# Substitutions in a nanobody against an S4 domain protein

The nanobody covers a surface made of the target's N-terminal segment, neighbouring strands and loops, and a helix near the C-terminus. The target is an RNA-binding S4 domain-containing protein from Alphaproteobacteria, and the sequence may represent just one domain of it.

Target sequence: MADAPERIRIDKWLWHARFCKTRALAQELVSGKRVRVNGARIDKPGRAVGPGDVLTLRLGTDVRLVRVLDCGERRGPASEAQTLYEPLDPEP

Starting nanobody: EVKLVESGGGLVQPGGSLRLSCAASGGTSRVIKMGWYRQTPGKQRDLVADIAFNGLIYYGDSVKGRFTISRDNTKNTVYLQMNSLKPEDTAVYYCARRRLVYIGGRVEGFRYWGQGTQVTVSS

Folding the sequences together gives this model.
């Protein structure tokens, strides 16, 4: 038996995945138009995302391209956070 | 079609041990996490332990050091070894599996559940 597809606010997901130290910083990142979801720039921190979505994140001087794998249950350690996405950008 | 079957629950005295098994059949592609949750009446299901696709293991704080999750990929089975059981561990234990599924050109994530197995820790 399966649940319906899971969705999460992008600001919460960025915090769970440790792209942002706090929810407030995640909200600022999204409101500052530094995030694309499936190629479309967004500005609402409450925008829903879920497994399969492709995010482009402008993090200061870095730009990351990732696919969401899991919404996450909480903000855990870095190793757990890395299970929430897969990098789509080249490795350095 | 994904099917998860739990076994190994039962009644045990405090300090005792049980080993839960969860056999999966069907849909094996893009499994993201496999694990165990538990639920007492009137409460939400709590994460007990899981294994991510990269082998990373998580334990809830209340079971860390007492429970061990493992998997046998050749049997498509995940196990939960529960030692030093306490009355507070009494719950229905559910096996869960998260997968990515391709639908109409999109990728969607789903969480699948087994039927649950009762664990009761009582003298």
């Amino acid at each position: 038996m399966a649940d319906a597809p899971e969705r999460i606010r992008i600001d919460k997901w960025l915090w769970h995945a440790r792209f942002c130290k706090t929810r407030a910083l995640a909200q600022e990142l999204v409101s500052g138009k530094r995030v694309r979801v499936n190629g479309a720039r967004i500005d609402k921190p409450g925008r829903a995302v879920g497994p399969g979505d492709v995010l482009t994140l402008r993090l200061g001087t870095d730009v990351r391209l990732v696919r969401v794998l899991d919404c996450g249950e909480r903000r855990g350690p870095a190793s757990e956070a890395q299970t929430l996405y897969e990098p789509l950008d080249p490795e350095p | 079609e994904v099917k998860l079957v739990e076994s190994g629950g039962g009644l045990v005295q405090p300090g005792g041990s049980l080993r839960l098994s969860c056999a999966a059949s069907g849909g094996t592609s893009r499994v993201i996490k496999m694990g165990w949750y538990r639920q007492t009446p009137g409460k939400q299901r709590d994460l007990v332990a899981d294994i991510a696709f990269n082998g990373l293991i998580y334990y809830g704080d209340s079971v860390k050091g007492r429970f061990t999750i493992s998997r046998d990929n050749t049997k498509n089975t995940v196990y939960l070894q529960m030692n030093s059981l306490k009355p507070e561990d009494t719950a229905v234990y559910y096996c869960a599996r998260r997968r990515l599924v391709y639908i109409g050109g999109r990728v969607e994530g789903f969480r699948y559940w087994g039927q649950g197995t009762q664990v009761t820790v009582s003298s």

Residues are numbered sequentially along each chain, not by an antibody scheme, and CDR1, CDR2 and CDR3 are the binder's variable loops. Every structure and effect on binding here is computed, a plausible estimate rather than a measurement.

1. For the L56->V mutant, we'd expect binding on par with that of the starting design, which stays the running best. In CDR2, leucine rests against S79, E80 and T83 of the target helix, and the shorter valine keeps S79 and T83. Elsewhere, binder R98 gains contact with target P51 while binder V107 leaves target G52, so gains and losses may cancel.

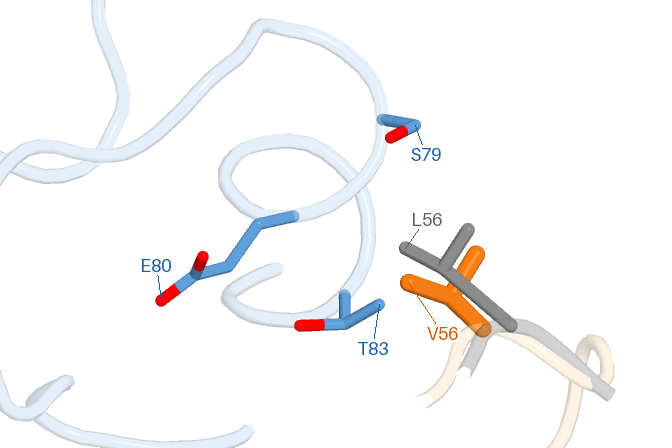
L56->V beside target S79, E80 and T83, with the old side chain gray, the new one orange and target residues blue. In every panel, a dashed line is a polar contact in that particular model; the discussion ignores those that don't recur across predictions.

2. With V107->Y, the binder is predicted to bind the target more readily. This CDR3 position trades contact with target G52 for packing against target R67, and binder F110 loses target P5. An aromatic ring offers a broad face to an arginine side chain, which may explain the gain. Y107 is carried forward.

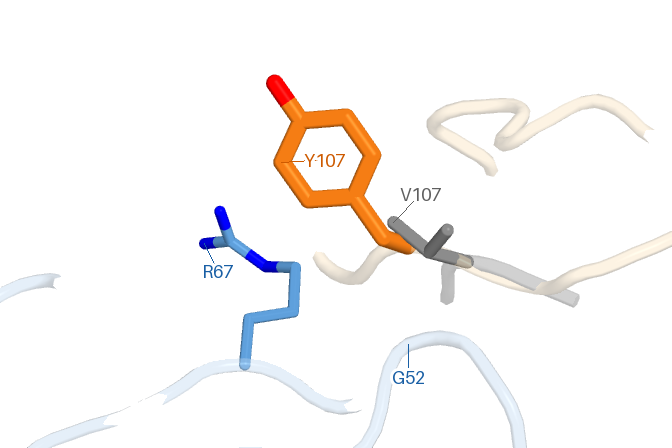
V107->Y with target G52 and R67.

3. R30->Y/G109->I in the binder is expected to lower affinity sharply. In the running best, R30 of CDR1 forms a salt bridge with target E86, and G109 of CDR3 makes a backbone hydrogen bond with target P51. The mutant cannot be placed reliably on the target. Losing the charge or crowding the backbone could be responsible, and the pair is dropped.

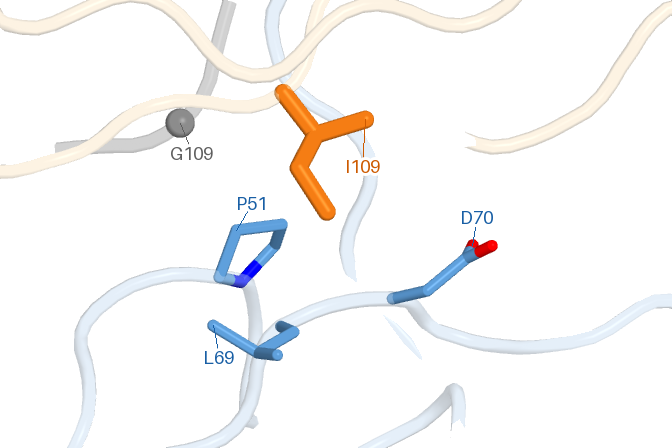
G109->I with target P51, L69 and D70.

4. For N54->Q/G109->I, we'd expect binding to be far weaker than the running best's. N54 of CDR2 only grazes target S79 and T83, whereas G109 bonds to the target backbone, and again no dependable complex emerges. Suspicion falls on the shared G109->I, although neither mutant isolates it.

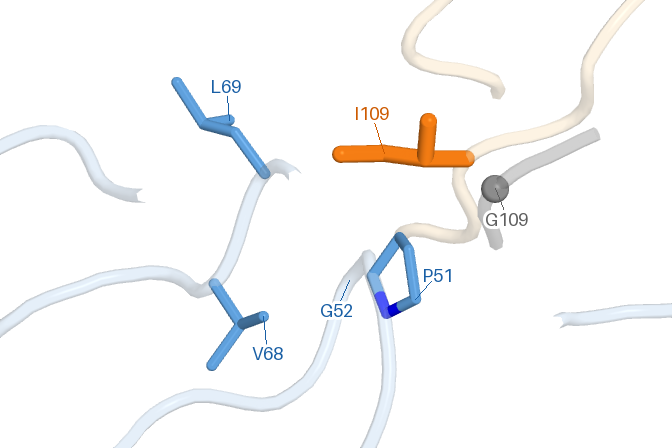
G109->I with target P51, G52, V68 and L69.

5. Carrying Y112->F, the binder is predicted to bind as before. Either ring at this CDR3 position lies against target A2, suggesting that the tyrosine hydroxyl adds little. The running best keeps Y112.

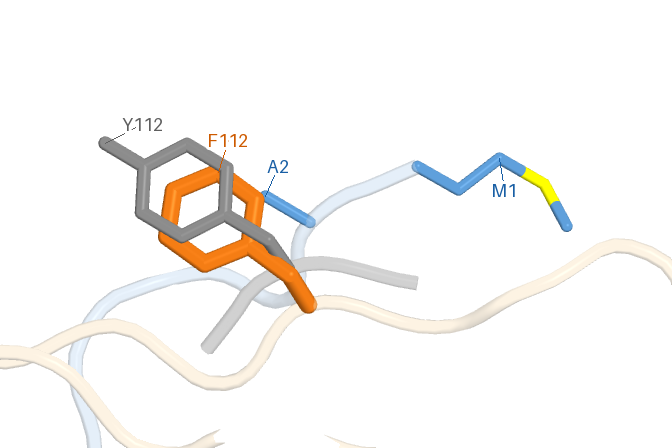
Y112->F with target M1 and A2.

6. R30->K is expected to lower affinity for the target. Lysine preserves the salt bridge with target E86 and avoids arginine's close approach to the positive target R67, so local contacts do not explain the loss. The cost may lie farther away: binder Y58 and R98 lose packing against target R74 and D70 respectively, though binder F110 regains target P5. R30 stays.

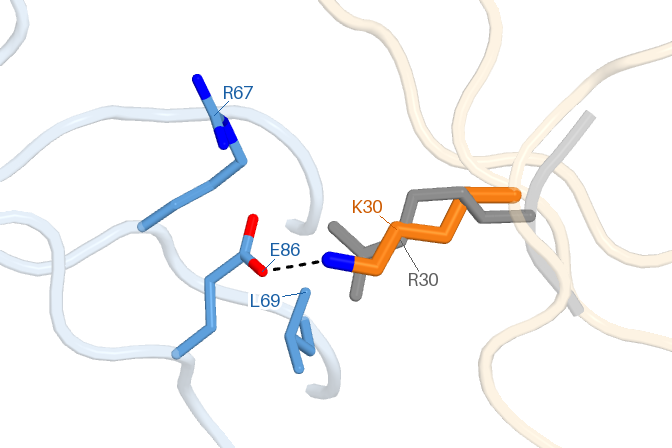
R30->K with target R67, L69 and E86.

7. For G109->A, we'd expect weaker binding than the running best's. Glycine hydrogen-bonds to the backbone of target P51, and adding just a methyl group leaves the binding arrangement uncertain. The loop probably needs glycine's small size or backbone freedom here, which also fits both isoleucine mutants. G109 stays.

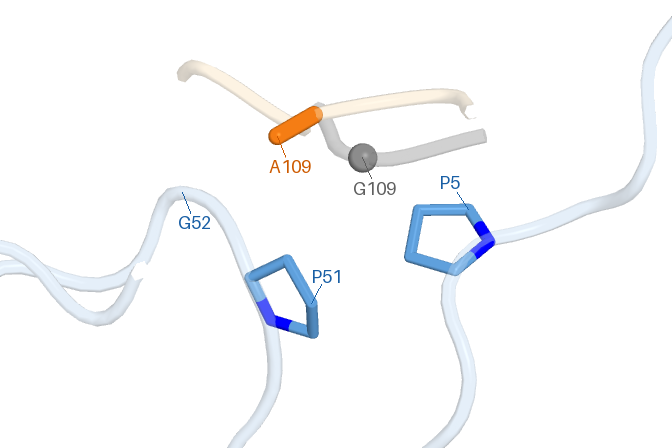
G109->A with target P5, P51 and G52.

8. With Y107->K, the binder is predicted to bind less readily. The ring that lay against target R67 gives way to a positive side chain, and no trustworthy placement is found. Repulsion from R67 and lost packing are both plausible causes. Y107 stays.

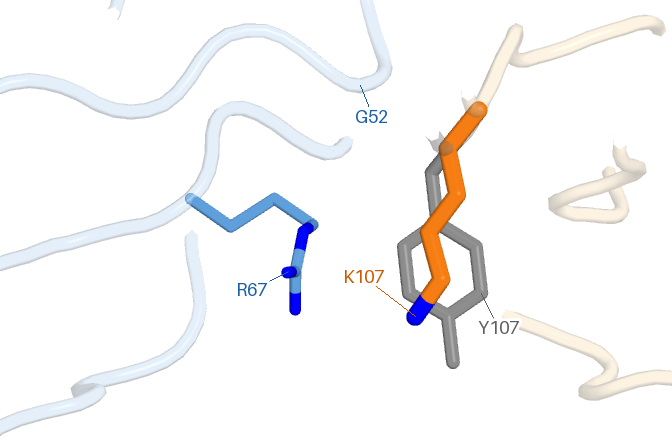
Y107->K with target G52 and R67.

9. R111->P in the binder is expected to reduce affinity. This CDR3 arginine holds target D3 through both a salt bridge and a backbone hydrogen bond. Proline has neither a charge nor a backbone NH, and merely rests against D3. Binder W113 also loses its backbone bond to target M1, suggesting that pairing along the target's N-terminal strand loosens. R111 stays.

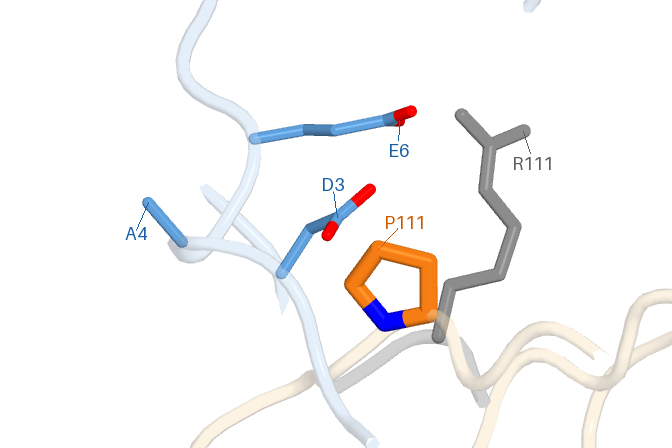
R111->P with target D3, A4 and E6.

10. For L56->V, now alongside Y107, we'd expect stronger binding than the running best's. Leucine here touches target E80 and T83, while valine touches S79 and T83. Binder K33 gains packing against target D70 as binder R98 loses it, and framework L47 meets target E73. The smaller side chain may let the binder settle differently. V56 is carried forward, and its earlier neutral result shows that a substitution's predicted effect can depend on the rest of the sequence.

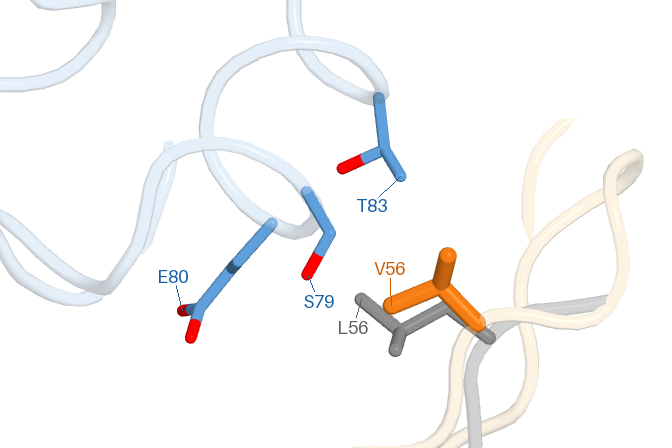
L56->V with target S79, E80 and T83.

11. With N54->Q, the binder is predicted to bind much as before. The longer glutamine turns a glancing contact with target T83 into packing, but neighbouring binder F53 loses target L69. These changes may offset each other, and N54 is retained.

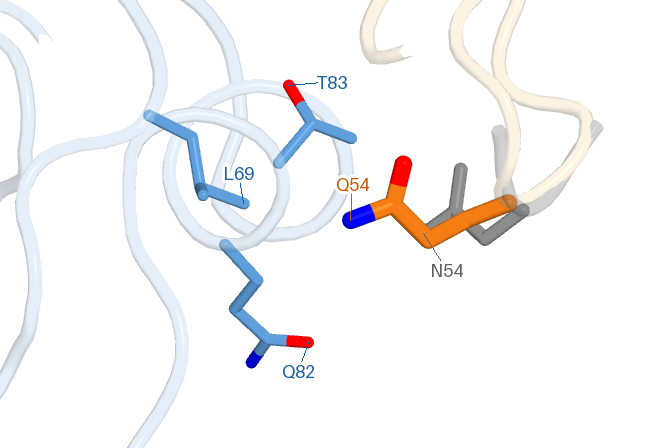
N54->Q with target L69, Q82 and T83.

12. A52->S/R99->L is expected to leave affinity intact. In CDR2, serine sits against target T83 as alanine does, while neither residue at CDR3 position 99 makes lasting contact. Binder F110 gains target P5, and binder K33, L47 and L100 lose packing against target D70, E73 and L69 respectively. The contacts do not show why these losses are tolerated. Neither substitution is kept.

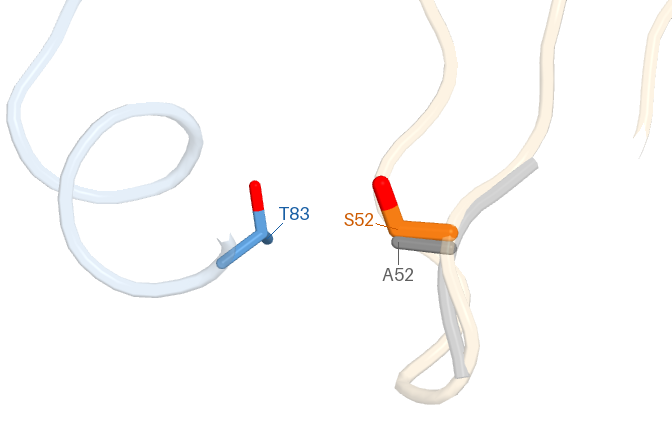
A52->S with target T83.

13. For K33->E, we'd expect binding to be far weaker than the running best's. This CDR1 lysine packs against target D70 and forms a salt bridge with it, whereas the glutamate mutant has no reliable bound arrangement. Reversing the charge probably turns attraction into repulsion. K33 stays.

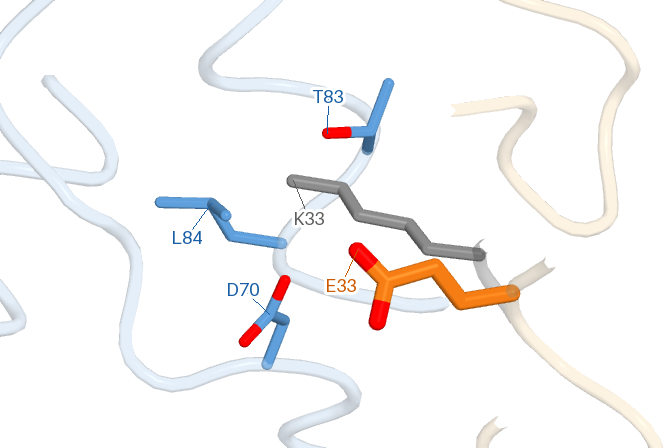
K33->E with target D70, T83 and L84.

14. With R98->K/Y107->D, the binder is predicted to bind more readily. In CDR3, R98 forms salt bridges with target E6 and D70, while lysine gives up E6 and both bridges and packs against D70. D107 replaces ring packing with a salt bridge to target R67, and binder K33 adds a hydrogen bond to target T83. Better-placed charges may be the reason, but neither substitution can take sole credit. Both are carried forward.

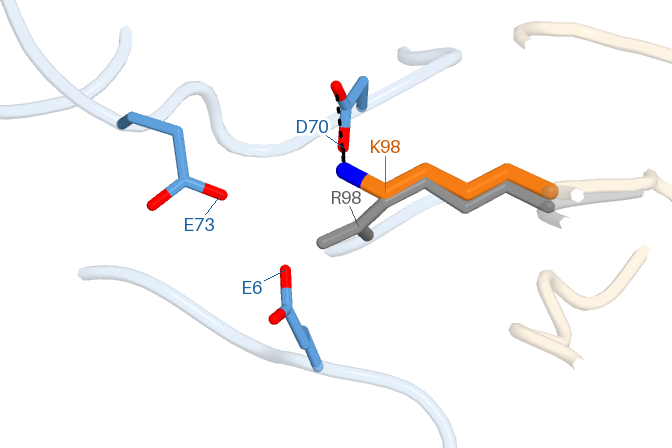
R98->K with target E6, D70 and E73.

15. I32->V/D107->Y in the binder is expected to raise affinity. In CDR1, valine keeps isoleucine's contact with target L69, while position 107 returns from a salt bridge to packing against target R67. These contacts do not readily explain the gain. The mutant becomes the running best, and since it differs from mutant 10 only by V32 and K98, that pair appears helpful when tyrosine occupies 107.

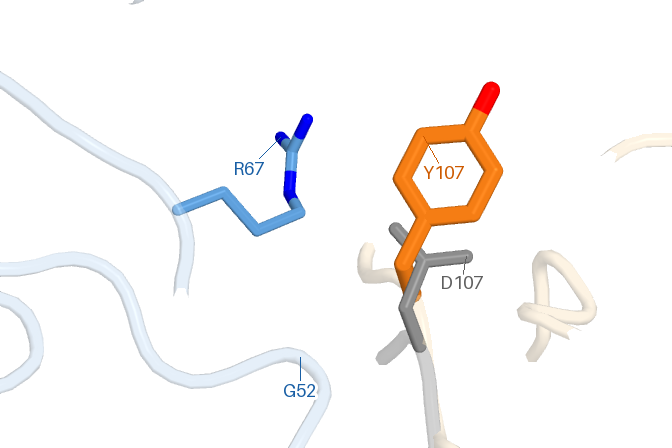
D107->Y with target G52 and R67.

16. For Y107->L/Y112->I, we'd expect much weaker binding than the running best's. Leucine still touches target R67 and isoleucine still touches target A2, so the contact partners alone do not account for the drop. Flat rings may fit these surfaces better than branched side chains, though either substitution or both could be responsible. Neither is kept.

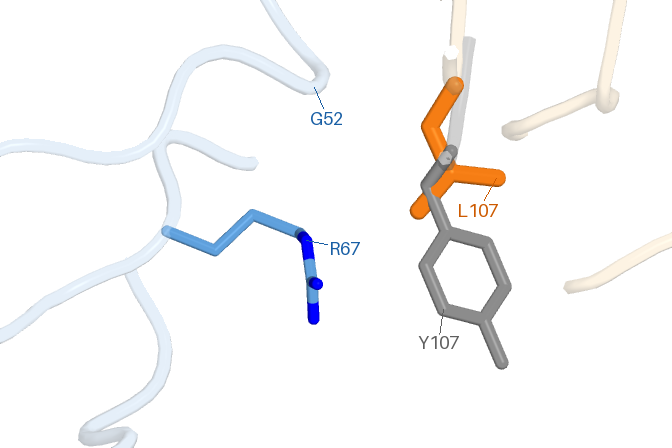
Y107->L with target G52 and R67.

The best design overall is mutant 15, which carries I32->V/L56->V/R98->K/V107->Y relative to the start. It is predicted to bind far better than the starting nanobody, and its interface is modelled with confidence.

Final nanobody: EVKLVESGGGLVQPGGSLRLSCAASGGTSRVVKMGWYRQTPGKQRDLVADIAFNGVIYYGDSVKGRFTISRDNTKNTVYLQMNSLKPEDTAVYYCARKRLVYIGGRYEGFRYWGQGTQVTVSS

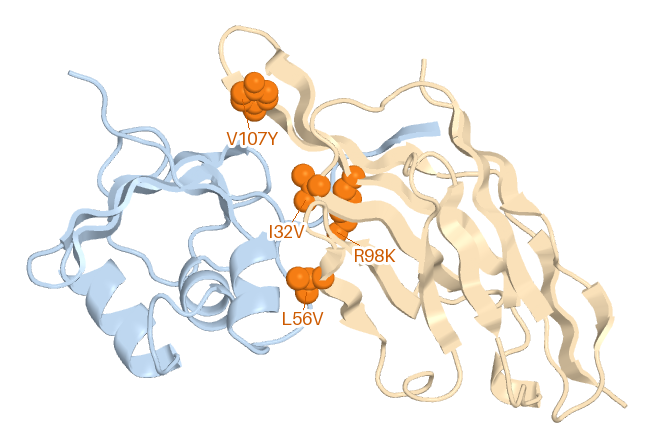
The whole final complex, with the target pale blue, the binder pale orange and side chains that differ from the start as orange spheres.

Against this target, the predictions favor positive binder side chains facing acidic target residues: K33 and K98 at D70, R111 at D3, and arginine rather than lysine at position 30, facing E86. They also favor backbone pairing, with binder G109 against target P51 and binder R111 and W113 along the target's N-terminal strand.

Around these anchors, they favor compact valines at binder positions 32 and 56, against target L69 and the helix respectively, although V32 is never tested alone and the benefit of V56 depends on context. Target R67 is suited by tyrosine at binder 107, with aspartate a plausible alternative, and target A2 by either tyrosine or phenylalanine at binder 112. Binder positions 52, 54 and 99 tolerate the substitutions tried. The predictions argue against a negative charge at 33, a positive charge at 107, anything larger than glycine at 109, proline at 111, and replacing the rings at both 107 and 112 with branched aliphatic side chains.